# Binding a stress responsive A/B barrel domain

A proline sits in a short loop between two helices of the target, a stress responsive A/B barrel domain from Bacillales. Its nonpolar ring lies among charged neighbours, in a site that also takes in a helix face and several strands.

Target sequence: MVEHIVLVKFTEAPPAKEIDEVIDRTLDLKNHIPGIVDIQQGRNFSNRSKGYELGLTVRFDSREALERYEPHPKHQEIIAYLKETGLEDIIVVDFDLPS

Starting design, an 88-residue helical minibinder: MSEAEEVDELIREFERGVERYARRARSPREREFLDMGEHMLRFFRAGRELPDADLEEARRYLRIAIRAIREGDTSDPEFRRAYLESLY

Structure prediction before any mutation:
Amino acid sequence: MVEHIVLVKFTEAPPAKEIDEVIDRTLDLKNHIPGIVDIQQGRNFSNRSKGYELGLTVRFDSREALERYEPHPKHQEIIAYLKETGLEDIIVVDFDLPS
Amino acid sequence: MSEAEEVDELIREFERGVERYARRARSPREREFLDMGEHMLRFFRAGRELPDADLEEARRYLRIAIRAIREGDTSDPEFRRAYLESLY
Repeated sequence: MVEHIVLVKFTEAPPAKEIDEVIDRTLDLKNHIPGIVDIQQGRNFSNRSKGYELGLTVRFDSREALERYEPHPKHQEIIAYLKETGLEDIIVVDFDLPS
Repeated sequence: MSEAEEVDELIREFERGVERYARRARSPREREFLDMGEHMLRFFRAGRELPDADLEEARRYLRIAIRAIREGDTSDPEFRRAYLESLY
């Protein structure tokens, strides 16, 4: 199993409604993309955020599932919601889990 | 040439570009750019294997990536945007 963690920094804060829609669609990916064991996304409320406002965790059953997830059309549809907000930076942490 | 065959050729062209860049990359900034290129190559390959791959979109991103790696432009804004989009 693999854990995939993503922290997102925007060039400017998106409207709250747009972030809610992104989260709803992201959580729904488990129903459309094979190999997702669990998926969670939320707003970063930490005062140590360094400007990374959105966090994502995805657990995959394999590294191959992670690789197929990234270009998957259902995942890319969510990216379209973010294009107008602009992405400033993304931090990714990938690590193996005991299975 | 079919759209699928065109995308496959663009992936091979990008791979060759990444390999050429890998031979010359030295500085931390250049190595980071190489890492981005290697990630994008895996991204394109994995996407190509999907049964419902968007070949038109793949072609668009591949042309951006090929230009950026060929020119060695570590600050190419279109390539950086494509890279960040691939990470989400």

That proline is the target's P71. All structures here are computed, and each verdict comes from a prediction of the interface, with no affinity measured. Every step makes one or two substitutions in the baseline, the best design up to that point.

## The proline loop and the helix before it

How does L50->F change affinity for the target?

It probably raises it. The binder's L50 lies in a loop and rests against target R68, P71 and H72. Phenylalanine keeps all three and also reaches P73, so its broad ring plausibly covers the two prolines better. Elsewhere, binder A46 meets target P71, binder E49 forms a salt bridge with target R68, and binder Y61 hydrogen-bonds to target K83. F50 joins the baseline.

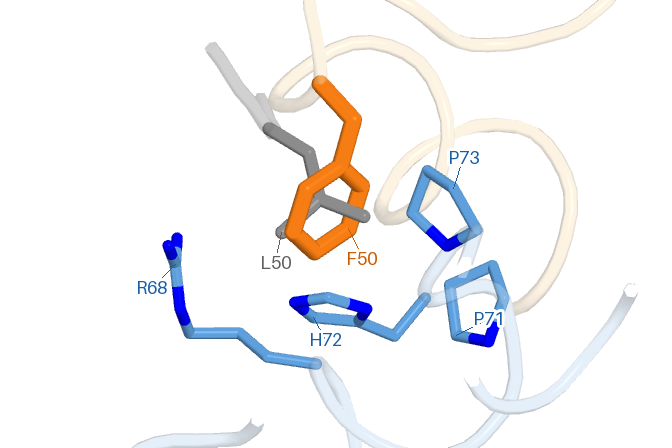
L50->F beside target R68, P71, H72 and P73, with the old side chain gray, the new one orange and the target's residues blue. Only one of the repeated predictions is pictured each time, with dashes for its possible hydrogen bonds; only those that persist from model to model count as bonds in the text.

Relative to the baseline, would F43->S be expected to raise or lower binding?

Lower it, most likely, and by a lot. F43, on the binder's second helix, lies against target E70 and P71. The serine variant cannot be placed reliably on the target, so its contacts are unknown, but a small polar side chain presumably cannot replace the ring's packing. F43 stays.

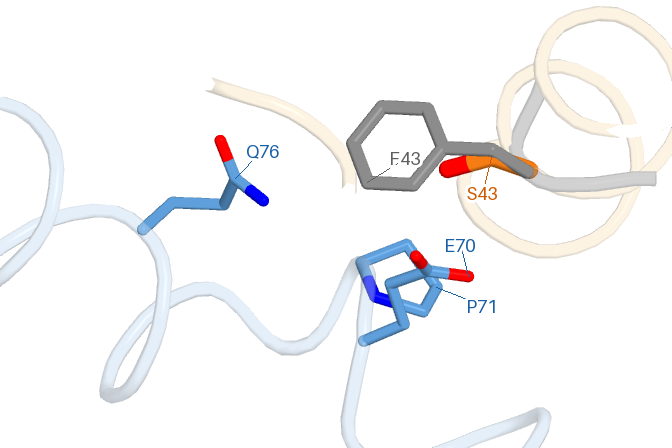
F43->S with target E70, P71 and Q76.

Weaker or stronger: the binder with A46->I?

Stronger, by prediction. One turn along from F43, the binder's alanine touches only target P71. Isoleucine extends to E67 and R68 too, probably filling space that a methyl group leaves open. The fourth helix also adjusts: binder R81 gains a hydrogen bond to the backbone of target L87, while binder R80 lets go of target E88 and D89. I46 is carried forward.

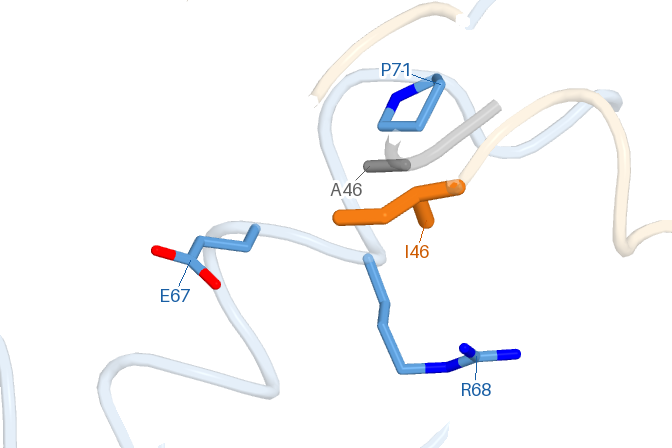
A46->I with target E67, R68 and P71.

## The strands and the neighbouring helix

Would the E85->D variant bind better or worse than the baseline?

Neither; it is predicted to bind about the same. On the binder's fourth helix, either acid lies against target K83 and forms a salt bridge with it. The flexible lysine seems to accommodate the shorter side chain. E85 remains.

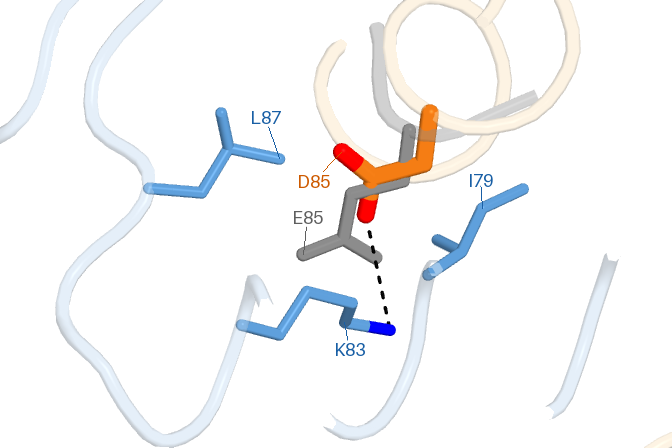
E85->D with target I79, K83 and L87.

What is the verdict on L84->I?

Neutral, as modelled. Leucine and isoleucine at this fourth-helix position both contact I90 on a target strand. Moving the branch point apparently matters little, and the baseline keeps L84.

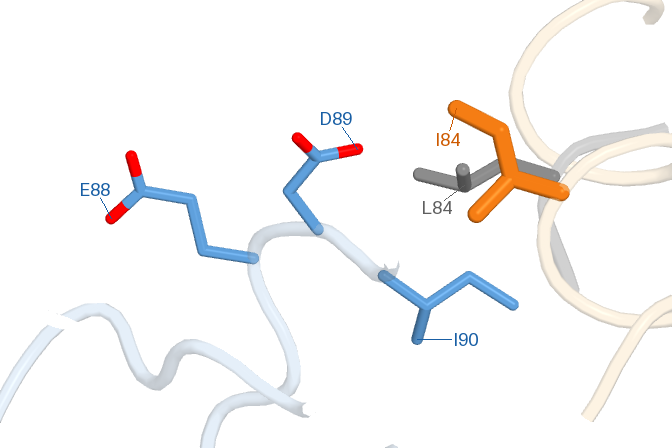
L84->I with target E88, D89 and I90.

How do E85->D and Y88->F together change affinity?

They probably leave it unchanged. Binder D85 again holds the salt bridge to target K83. Y88, the binder's last residue, nestles among target V6, V8, L56, H75, I79, L82 and I90 and hydrogen-bonds to Q41. Phenylalanine loses that bond and some of those neighbours, but still touches target V6, I79, L82 and I90 and adds L87. This suggests that the hydroxyl is dispensable in a largely nonpolar pocket. Neither substitution is kept.

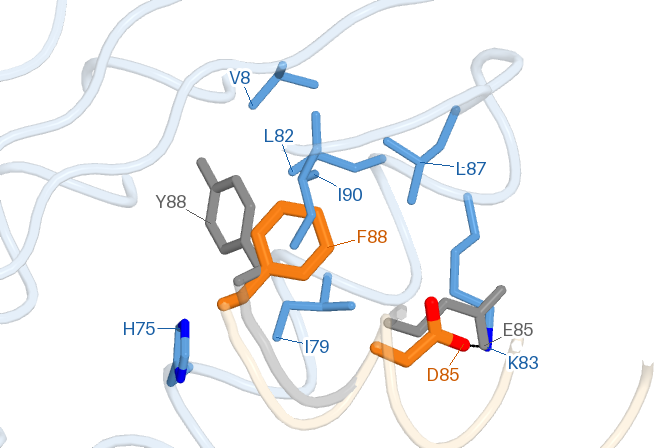
Y88->F and E85->D with target V8, H75, I79, L82, K83, L87 and I90.

## The proline loop and its flanks

Would F50->R be expected to raise or lower binding relative to the baseline?

Lower it sharply, most likely. In the current baseline, binder F50 covers target P71, H72 and P73. Arginine retains the last two but loses P71, and a flexible, charged chain is probably a poor stand-in for a flat ring there. At the other end of the site, binder Y88 also loses touch with target H4 and L56. F50 stays.

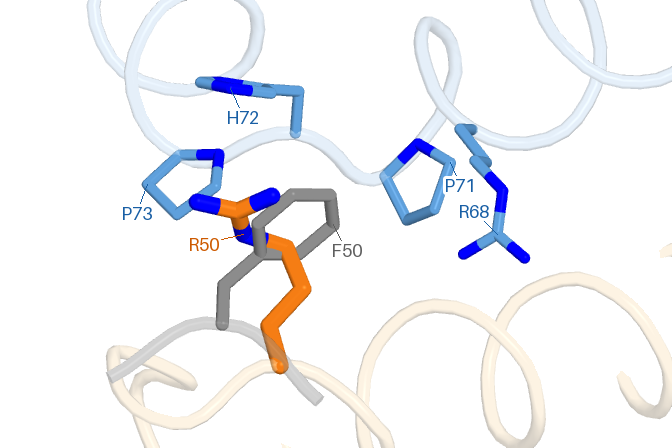
F50->R with target R68, P71, H72 and P73.

Weaker or stronger: the binder with R42->W and E57->L?

Weaker, the prediction says. On the binder's second helix, R42 only grazes target E67, whereas tryptophan lies against E67 and E70. On the third helix, leucine gives up the salt bridge from binder E57 to target K83 and makes little contact in return. The lost charge pair may outweigh the new packing, but neither substitution is tested alone. Both are dropped.

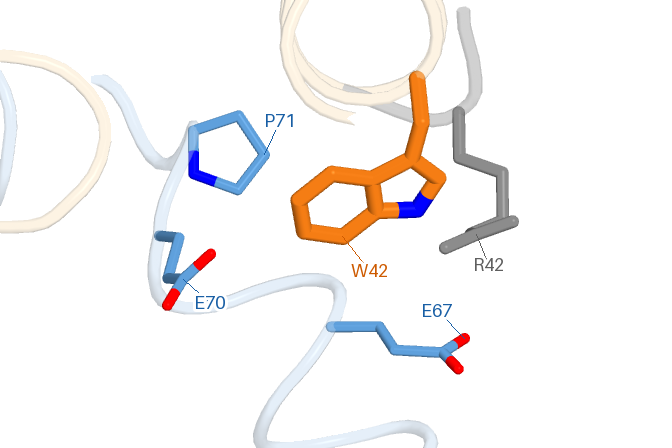
R42->W with target E67, E70 and P71.

Would a variant with F43->N and D52->F bind better or worse than the baseline?

Far worse, as computed. Binder N43 keeps target P71 but loses E70. In the binder's loop, D52 leans on target P73, while phenylalanine finds no lasting partner. The result agrees with the earlier serine in suggesting that position 43 needs a large nonpolar group, though F52 may share the blame. The baseline stands.

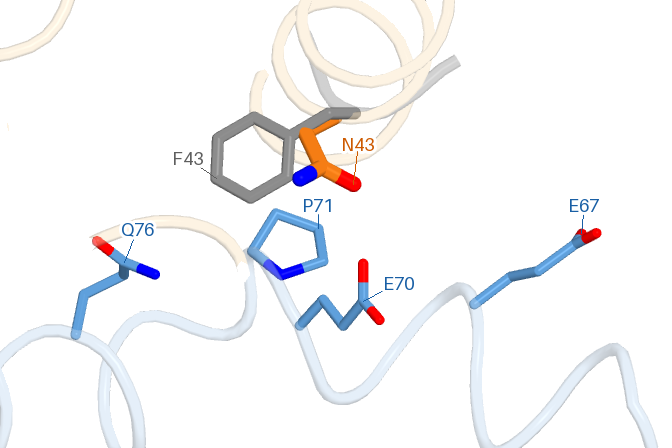
F43->N with target E67, E70, P71 and Q76.

What is the verdict on Y61->W?

Predicted to be neutral. Y61, on the binder's third helix, hydrogen-bonds to target K83, which tryptophan merely brushes. Meanwhile binder F43 picks up target Q76, and binder E85 picks up target I79. Either the bond is worth little or these contacts offset it. W61 is not adopted.

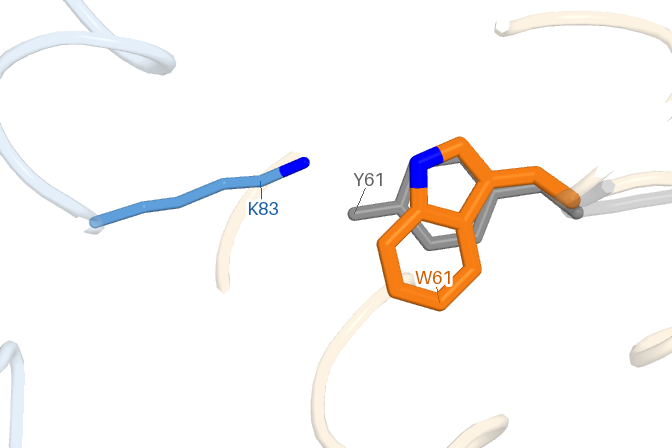
Y61->W with target K83.

How do I46->D and E85->Y change affinity?

They probably lower it greatly. In the baseline, binder I46 fits against target E67, R68 and P71, and binder E85 pairs with target K83. The variant has no dependable bound structure, so any explanation rests on chemistry alone. Aspartate would put a negative charge near target E67, and tyrosine would remove a salt bridge. Their effects cannot be separated, and neither is kept.

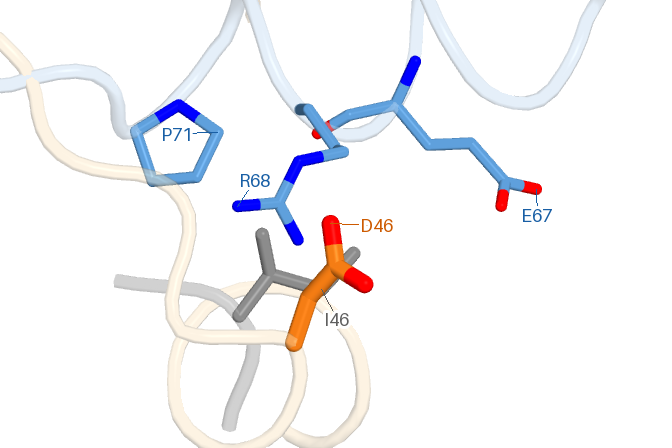
I46->D, with the variant laid onto the earlier design's pose, beside target E67, R68 and P71.

## Along the helices and the E88 strand

Relative to the baseline, would S86->Y be expected to raise or lower binding?

Neither; it would likely leave binding unchanged. S86, on the binder's fourth helix, hardly reaches target E70. Tyrosine makes a backbone hydrogen bond with target Q76 and another hydrogen bond with K83. The added contacts bring no evident gain, perhaps because they replace bonds to water. S86 remains.

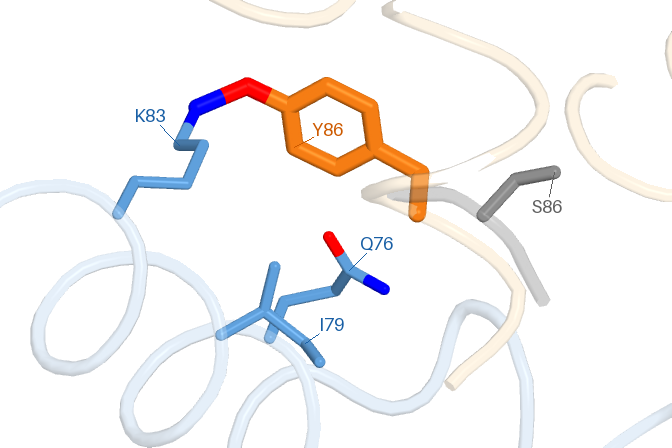
S86->Y with target Q76, I79 and K83.

Weaker or stronger: the binder with E49->Q?

Neither, by prediction. E49, on the binder's second helix, forms a salt bridge with target R68, and glutamine turns this into a hydrogen bond. An uncharged polar partner seems to serve that arginine about as well. The baseline keeps E49.

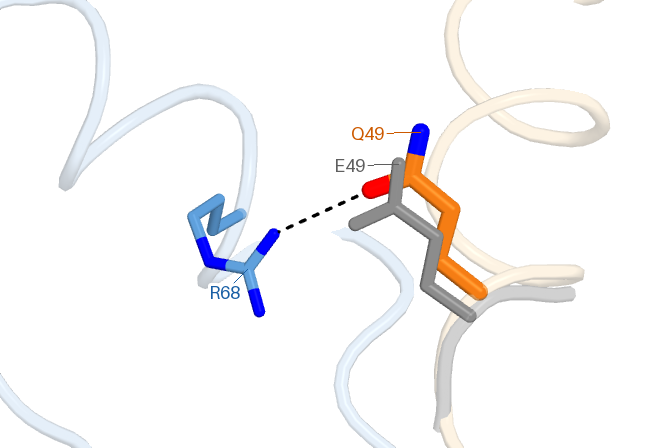
E49->Q with target R68.

Would the L84->A variant bind better or worse than the baseline?

About the same, as modelled. Alanine gives up most of the contact between binder L84 and target I90 at no apparent cost. Together with the isoleucine result, this suggests that the contact contributes little. L84 stays.

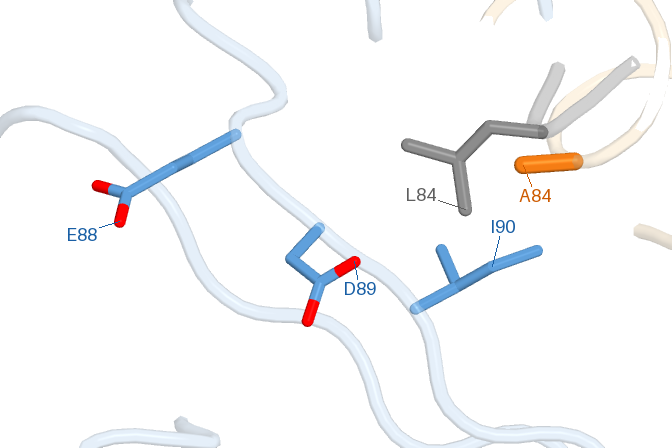
L84->A with target E88, D89 and I90.

What is the verdict on G47->W?

Neutral, most likely. G47, on the binder's second helix, scarcely meets target P71, while tryptophan settles against it. Binder F43, I46 and F50 already surround that proline, so further cover may add little. The substitution is left out.

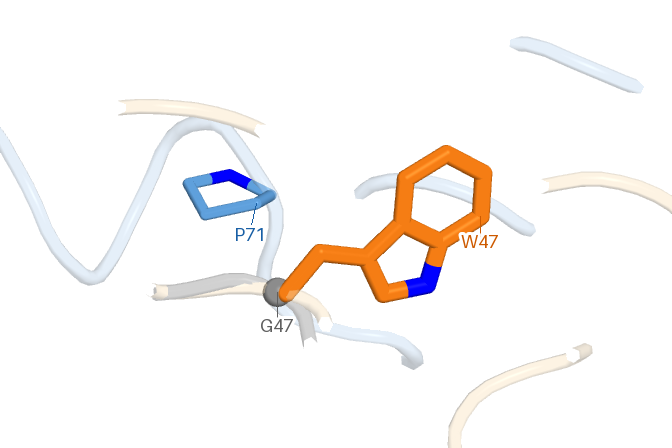
G47->W with target P71.

How do Y61->K and R81->M change affinity?

They probably raise it. Binder K61 drops the tyrosine's hydrogen bond to target K83 and only skims Q76. On the binder's fourth helix, M81 trades arginine's hydrogen bond to the backbone of target L87 for packing against that residue. Binder R80 also regains its hydrogen bond to the target's E88 backbone and its salt bridge with D89. Methionine against leucine is a plausible nonpolar match, but the gain can be credited only to the pair. Both enter the baseline.

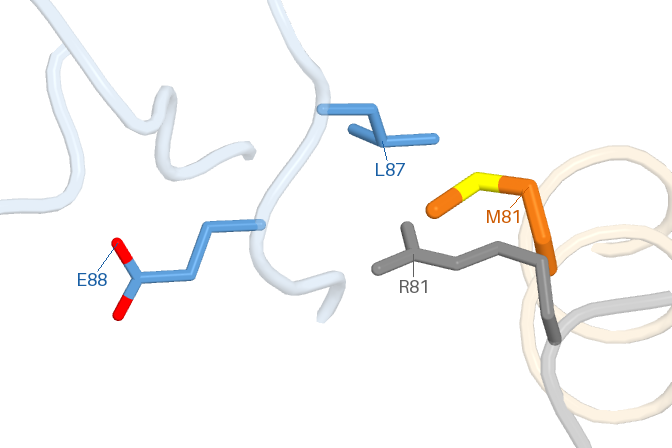
R81->M with target L87 and E88.

Relative to this baseline, would L84->I be expected to raise or lower binding?

Neither, most likely. Binder L84 now sits at the fringe of target residues L87 to I90, and isoleucine restores firm contact with I90. Binder H39 gains a hydrogen bond to target E70, but binder M81 loses target L87 and binder R80 loses its bond to target E88. These shifts may cancel, and L84 is retained.

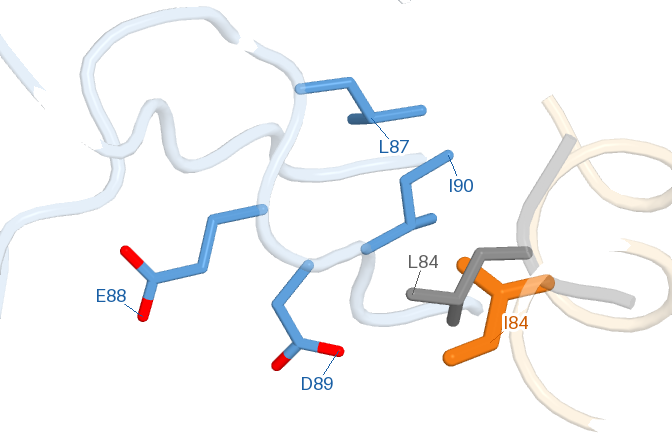
L84->I with target L87, E88, D89 and I90.

## The whole interface

The best design carries L50->F, A46->I, Y61->K and R81->M. It is predicted to bind far better than the start, and its interface is modelled with confidence.

Final sequence: MSEAEEVDELIREFERGVERYARRARSPREREFLDMGEHMLRFFRIGREFPDADLEEARRKLRIAIRAIREGDTSDPEFRMAYLESLY

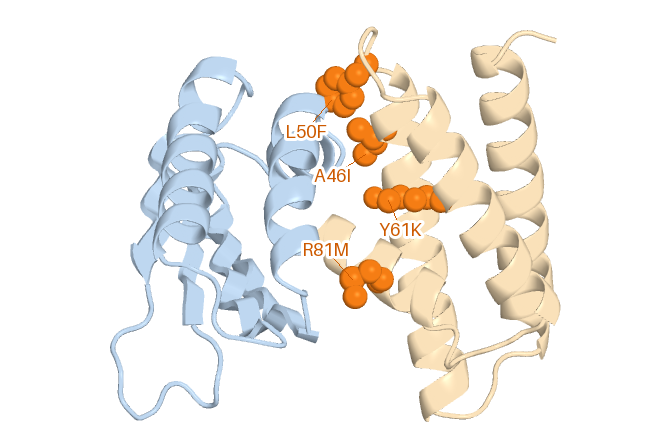
The final complex, with the target pale blue, the binder pale orange and the side chains that differ from the start as orange spheres.

What does this target want from a binder?

Above all, the predictions favor nonpolar cover around target P71: aromatic rings at binder positions 43 and 50, with isoleucine between them at 46. At the other end of the site, binder position 88 fills a mostly nonpolar pocket, where tyrosine and phenylalanine fare alike. The predictions also favor K61 and M81 as a pair, with methionine against target L87 and binder R80 reaching target D89.

The polar partners appear more flexible. Either acid at binder position 85 suits target K83, and glutamate or glutamine at 49 suits target R68. Binder position 84 tolerates leucine, isoleucine or alanine, and extra bulk at 47 or 86 brings no predicted benefit.

The predictions weigh against R42->W combined with E57->L, which sacrifices a salt bridge. Most of all, they point to avoiding polar or charged side chains at binder positions 43, 46 and 50: every variant with a large predicted loss, whether from one substitution or two, puts such a group next to the target's proline loop.